Engineer: The target is the C-terminal region of TonB.

Target sequence: MARRRIQLVWLVAALLLVCSARARAEEEKVNTIREAIAKIGSCWKPPPLARANPIDITVIVSFNRAGEILGRPRITYESEQATDNDRVEYRVAVMEALQRCSPMPFTDSMAGAVAGRPFAIQFHNRKPPPPQPTEKRAWLTPKIL

Starting minibinder: ESLEEKIKKYLKKGSARELALLFYKVKKKSPKKREEFEKLLKKYIKKNGKKAKRYLYLFAFLQ

Structure prediction before any mutation:
């Protein structure tokens, strides 16, 4: 009698362990555009203010299914007030961030959805803006980090 | 210190920032100096094997 209950508890515990491990692994992967932007943001380390004035730089980057950078990232915008030093510091910092994030840990579903698709990402060193009321409008601007 | 010596030093040190600053300075001087920098960088990137991909991305991005 006690052996049947122990075997059932053991089997249930083993199933819970397998489910927990699988769920945990999936939580570390990137499955949405929002999660991709957040992952890239976690890799971003802006130049310290002692080395460069804050500027904005926008880069287009694409990834393959394995999450590796596809092709050559391109700069589409840099702040007009940027000095030569600011541009160099920010360009280096951007490439280091993209390299730290590569390969992006896409789920199979996400990899299929984003492979070859361009991501426009704005890098900066400003304080986050205050929260704004949520509006459903079309943002044609880059994802801001 | 010569341009070649600076490039070798910064590649060995692993200083992407110092190499990028040097490239910008050289790029402003003349097309010949820019070409010289590019030849030297490619020569020593090939010799630096495992770091070559990092510097190829950086160099392409700085163009």

Every structure and binding outcome discussed here is computed rather than measured.

Does changing the binder's Ala52 to Tyr reduce predicted binding?

Analyst: No, predicted binding holds, and the starting design remains the parent, the design each new variant builds on. Position 52, in the binder's fourth helix, makes no steady target contact with either side chain.

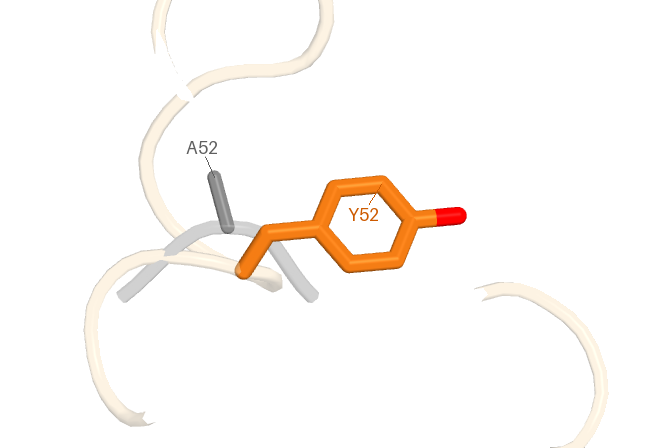
Ala52 to Tyr, with the old side chain gray and the new one orange; target residues, blue in these close-ups, are too distant to be drawn here. Only one of the repeated predictions is pictured each time, with dashes for its possible hydrogen bonds; the text counts only contacts that most of the models share.

Engineer: Ala16 to Glu would impair recognition of the target. True?

Analyst: Not true; modelled recognition stays steady, so the parent is unchanged. Ala16, in the second helix, only grazes the target's Val92 and Glu96. Glutamate puts a like charge near Glu96, but this peripheral position seems to tolerate it.

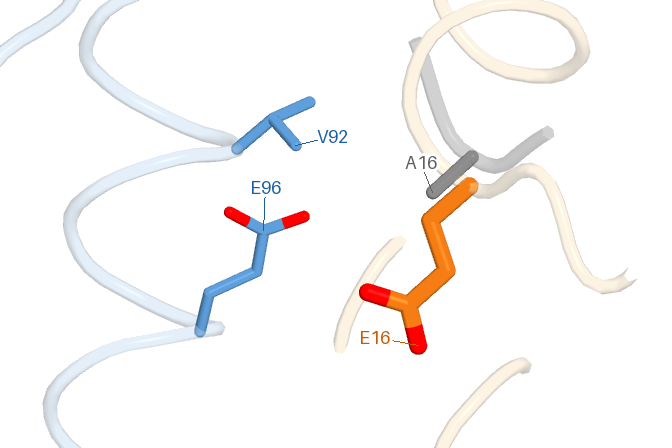
Ala16 to Glu, with target Val92 and Glu96.

Engineer: Does the Leu21 to Lys variant lose or gain affinity?

Analyst: It gains predicted affinity and becomes the parent. Leucine, in the second helix, rests against the target's Val88. Lysine hydrogen-bonds to the target's Asn85 and lies along Glu89, forming a salt bridge with it. A polar tip probably suits these neighbours better than a purely hydrophobic side chain.

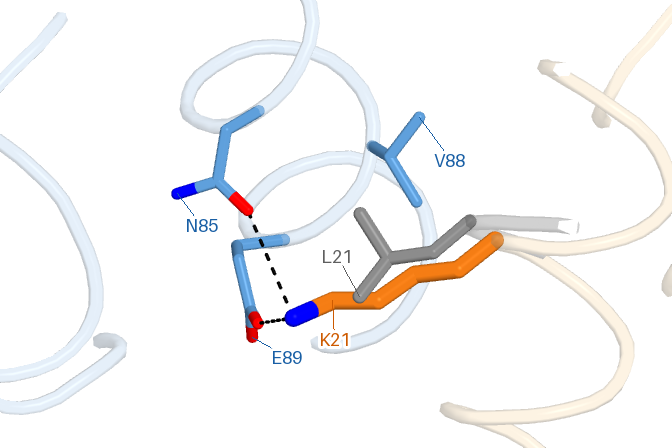
Leu21 to Lys, with target Asn85, Val88 and Glu89.

Engineer: Does Arg54 to Asn reduce binding?

Analyst: Yes, predicted binding falls, so arginine stays. From the fourth helix, Arg54 both touches and hydrogen-bonds to the target's Gln99. Asparagine keeps the touch but loses the bond, perhaps because it is too short.

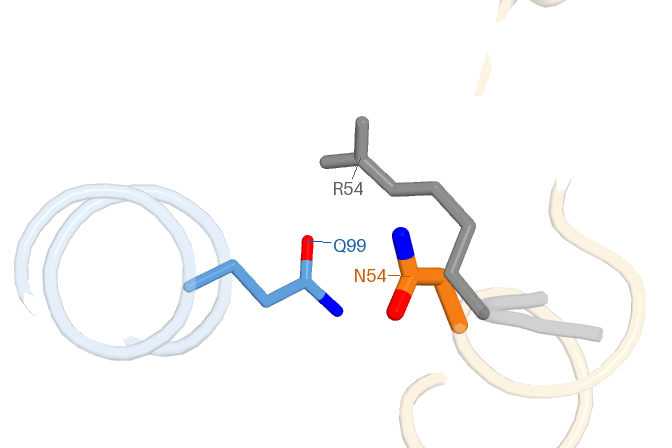
Arg54 to Asn, with target Gln99.

Engineer: Leu58 to Asn would impair recognition. True?

Analyst: True, modelled recognition suffers, and leucine is retained. Both side chains meet the target's Met95 from the fourth helix, so the contacts alone don't explain it. A polar amide is plausibly a poorer partner for hydrophobic methionine.

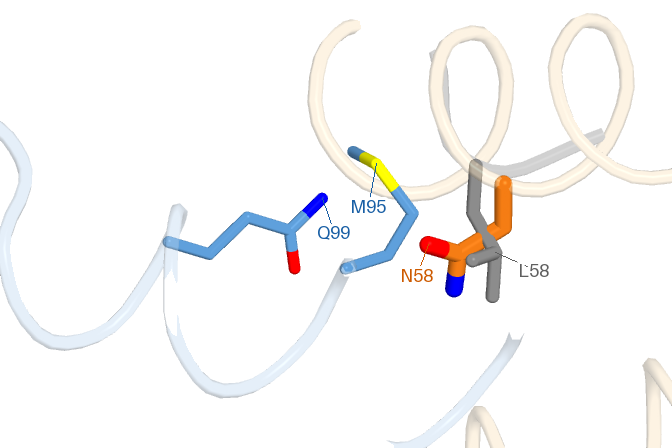
Leu58 to Asn, with target Met95 and Gln99.

Engineer: Is affinity lost or gained with Arg17 to Leu?

Analyst: The predicted gain is large, making this the new parent. Arg17, in the second helix, forms a salt bridge with the target's Glu89 but also presses against its positively charged Arg51. Leucine packs against Glu89 and Val92 instead. Relieving repulsion and adding hydrophobic contact probably outweigh the lost bridge.

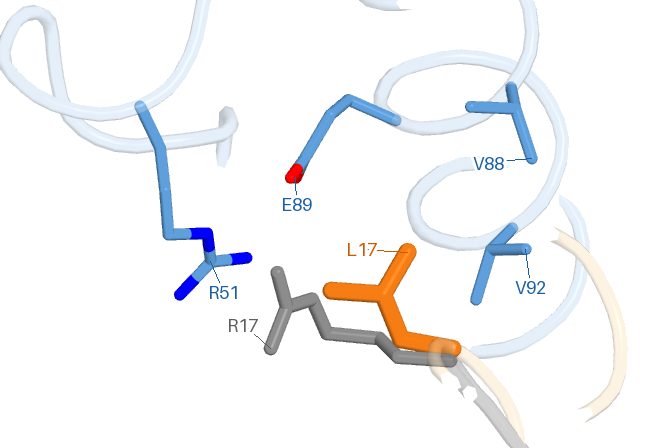
Arg17 to Leu, with target Arg51, Val88, Glu89 and Val92.

Engineer: Does Arg54 to Lys weaken binding?

Analyst: Yes, it is predicted to, and the replacement is dropped. In this parent, Arg54 forms a salt bridge with the target's Glu96, leans on Gln99 and hydrogen-bonds to it through the binder's backbone. Lysine keeps only the backbone bond. The binder's Phe61 gains contact with target Val94, but that apparently cannot compensate.

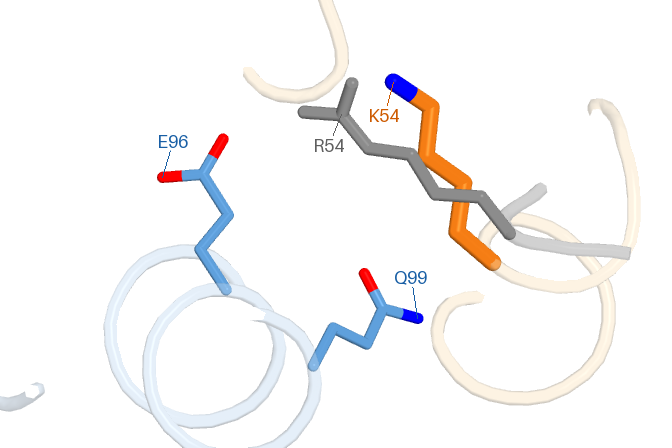
Arg54 to Lys, with target Glu96 and Gln99.

Engineer: Tyr57 to Gln would impair recognition. True?

Analyst: Not true; computed recognition improves, and Gln57 is carried forward. Tyrosine, in the fourth helix, touches the target's Met95. Glutamine keeps that contact, reaches Ile69 and hydrogen-bonds to Gln99, while the binder's Arg54 gains a bond to the backbone of Gln99. The slimmer, flexible amide seems to fit this partly polar patch better.

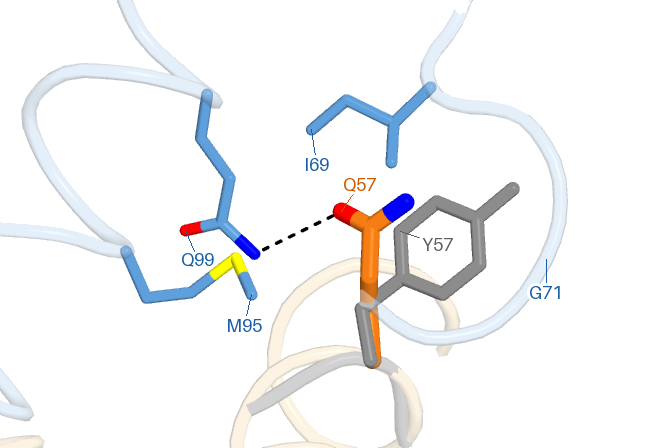
Tyr57 to Gln, with target Ile69, Met95 and Gln99.

Engineer: Does Lys53 to Arg lose or gain affinity?

Analyst: Neither is predicted, so the parent stands. Although it adjoins Arg54 in the fourth helix, position 53 has no lasting target contact with either residue.

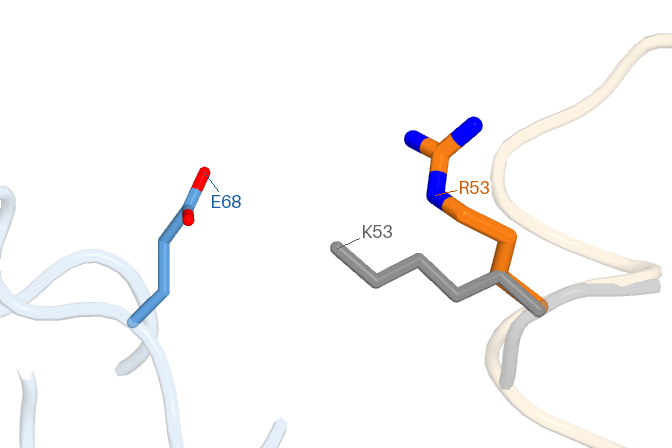
Lys53 to Arg, with target Glu68.

Engineer: With Gln57 now present, does Arg54 to Lys reduce binding?

Analyst: No, this time predicted binding holds, though the parent keeps arginine. Lysine preserves the packing against target Gln99 and the bond from the binder's backbone, losing the bond to Gln99's own backbone. This parent has no Arg54 salt bridge with target Glu96 to lose, and Gln57 also holds Gln99, which may explain the new tolerance.

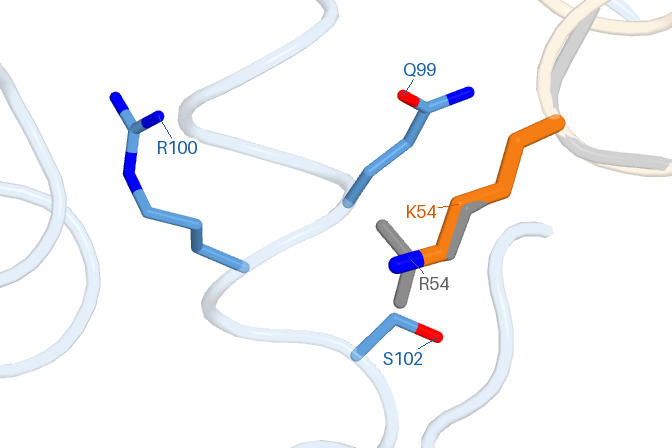
Arg54 to Lys, with target Gln99, Arg100 and Ser102.

Engineer: Leu62 to Tyr would impair recognition. True?

Analyst: True, and the modelled loss is large, so leucine stays. Near the end of the fourth helix, it lies against the target's Arg91. Tyrosine also reaches Val88, but the binder's Lys21 loses touch with Val88, and its Gln57 with target Ile69. The bulky ring may disturb how both helices sit.

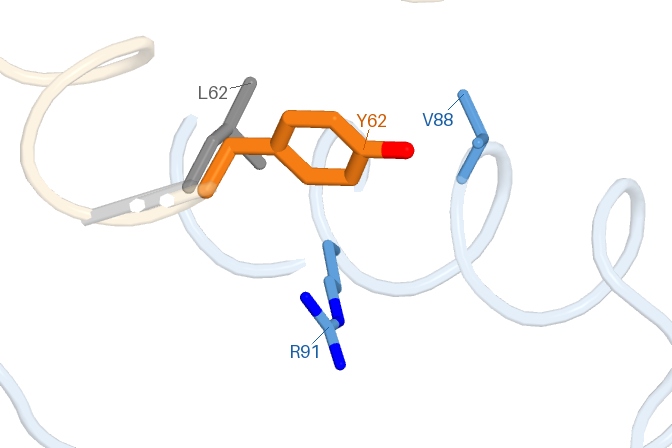
Leu62 to Tyr, with target Val88 and Arg91.

Engineer: Does the Leu17 to Phe variant lose or gain affinity?

Analyst: It loses predicted affinity and is set aside. Phenylalanine keeps leucine's contact with the target's Glu89 but gives up Val92. Both are hydrophobic, so shape probably matters here, with branched leucine fitting better than a flat ring.

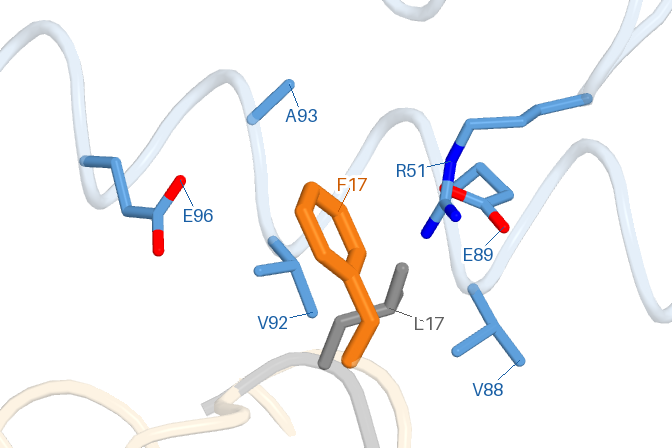
Leu17 to Phe, with target residues including Glu89 and Val92.

Engineer: Does Phe61 to Asp reduce binding?

Analyst: Yes, predicted binding drops sharply, and phenylalanine stays. Its ring extends from the fourth helix into a largely hydrophobic pocket lined by the target's Val59, Pro73, Ile75, Arg91 and Met95. Aspartate touches only Arg72, Pro73 and Met95. The binder's Arg54 also loses its hydrogen bonds to target Gln99, and Gln57 its contact with target Ile69. A small, charged side chain likely leaves the pocket unfilled and loosens the helix.

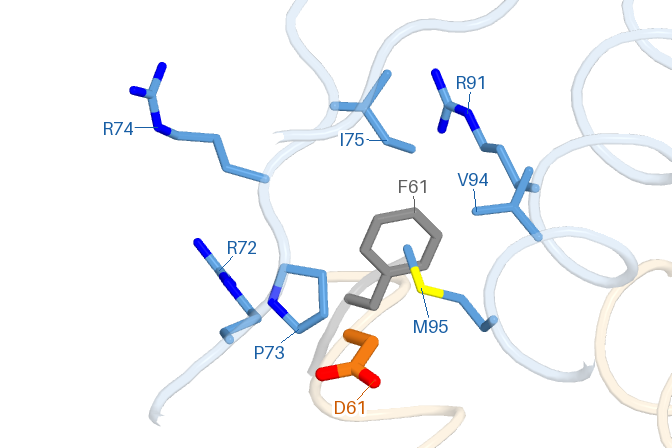
Phe61 to Asp, with target residues including Arg72, Pro73, Ile75, Arg91 and Met95.

Engineer: Lys53 to Asn would impair recognition. True?

Analyst: Not true; predicted recognition is steady and the parent stays. Neither residue settles against the target, so the charge here appears dispensable.

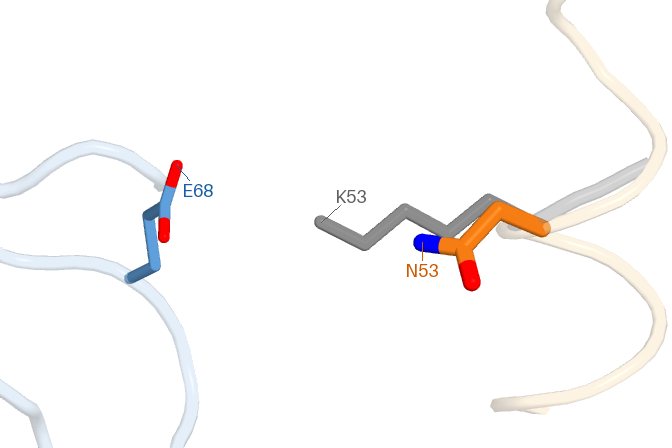
Lys53 to Asn, with target Glu68.

Engineer: Is affinity lost or gained with Ala16 to Val?

Analyst: Neither, by prediction, and alanine remains. Valine only brushes the target's Val92 and Glu96, as alanine does, so its extra bulk finds little to grip.

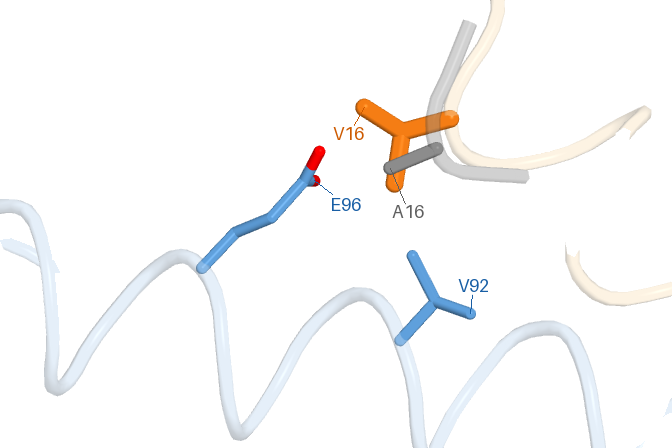
Ala16 to Val, with target Val92 and Glu96.

Engineer: Does Lys21 to Arg reduce binding?

Analyst: No, modelled binding holds, with no change of parent. Arginine preserves the hydrogen bond to target Asn85 and the salt bridge with Glu89. It gives up lysine's packing against Val88 and Glu89, while the binder's Leu17 picks up Val88, possibly offsetting the loss.

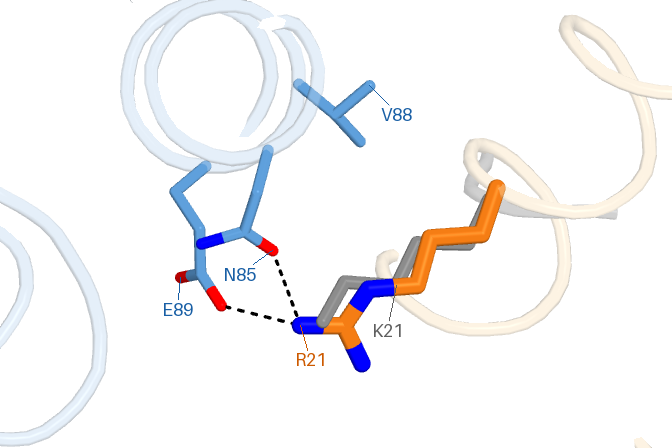
Lys21 to Arg, with target Asn85, Val88 and Glu89.

Engineer: Leu62 to Ile would impair recognition. True?

Analyst: Not true; computed recognition is about the same, and leucine is kept. Isoleucine likewise rests on the target's Arg91, and the binder's Phe61 adds contact with target Val94. An aliphatic residue of leucine's size seems to fit where tyrosine does not.

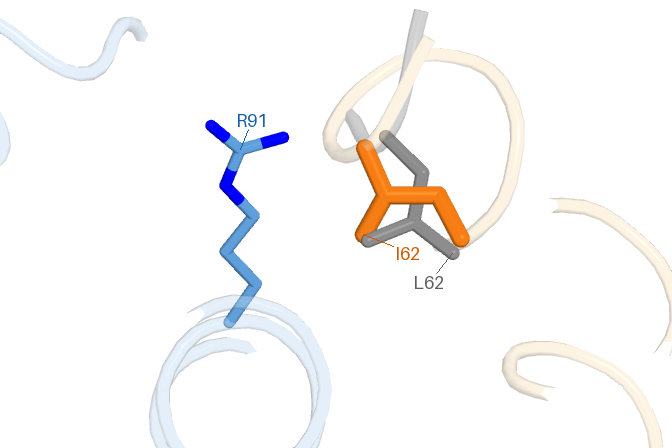
Leu62 to Ile, with target Arg91.

Engineer: Does Lys53 to Ala lose or gain affinity?

Analyst: Predicted affinity is level, so the parent stands. Position 53 again has no steady target partner. The binder's Gln57 loses contact with target Ile69, at no evident cost.

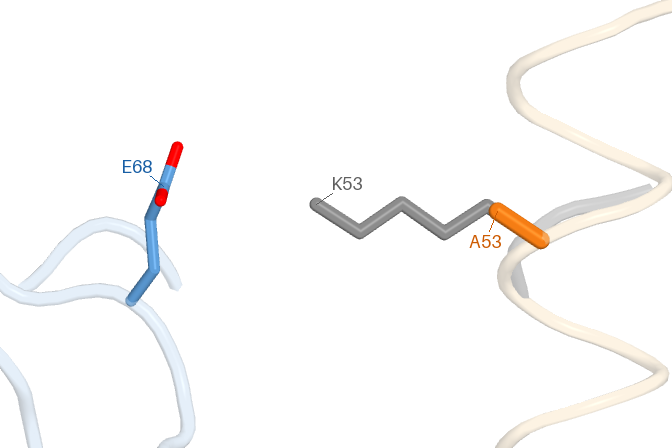
Lys53 to Ala, with target Glu68.

Engineer: Does Lys21 to His reduce binding?

Analyst: No, predicted binding holds, and lysine remains. Histidine lies against the target's Asn85, Val88 and Glu89. It loses the hydrogen bond to Asn85 and trades the Glu89 salt bridge for a hydrogen bond, suggesting that polar pairing matters more here than a full positive charge.

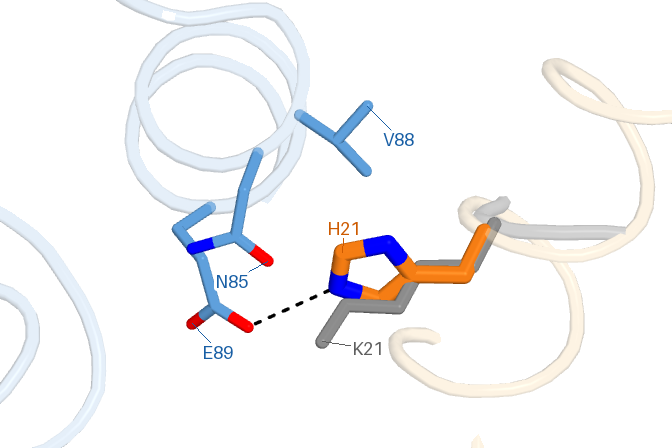
Lys21 to His, with target Asn85, Val88 and Glu89.

Engineer: Which design comes out best overall?

Analyst: The one carrying Arg17 to Leu, Leu21 to Lys and Tyr57 to Gln. Its predicted binding is far better than the starting design's, and its modelled interface is confident.

Final sequence: ESLEEKIKKYLKKGSALELAKLFYKVKKKSPKKREEFEKLLKKYIKKNGKKAKRYLQLFAFLQ

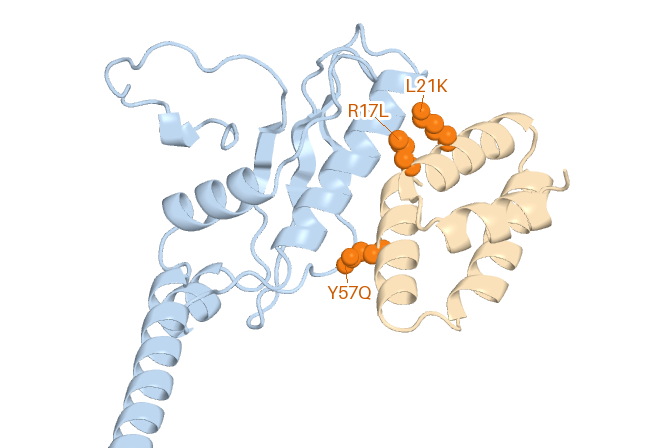
The whole final complex, with the target pale blue, the binder pale orange and the side chains that differ from the start as orange spheres.

Engineer: What does this target want from a binder?

Analyst: On the binder's fourth helix, the predictions favor phenylalanine at 61 to fill the target's hydrophobic pocket, leucine at 58 against Val92 and Met95, and leucine or isoleucine at 62 against Arg91. Target Gln99 suits glutamine at 57 and arginine at 54, with lysine matching arginine only in the parent containing Gln57.

On the second helix, they favor leucine at 17 against target Glu89 and Val92, and lysine, arginine or histidine at 21 to pair with Glu89. The binder's Tyr24 hydrogen-bonds to target Arg91, Lys28 bridges to Asp84 and Ala60 touches Arg72, though no variant tests them. Binder positions 16, 52 and 53 tolerate every replacement tried.

The predictions argue against arginine at 17 beside the target's Arg51, bulky rings at 17 or 62, a short side chain at 54, and small polar or charged residues at 58 and 61.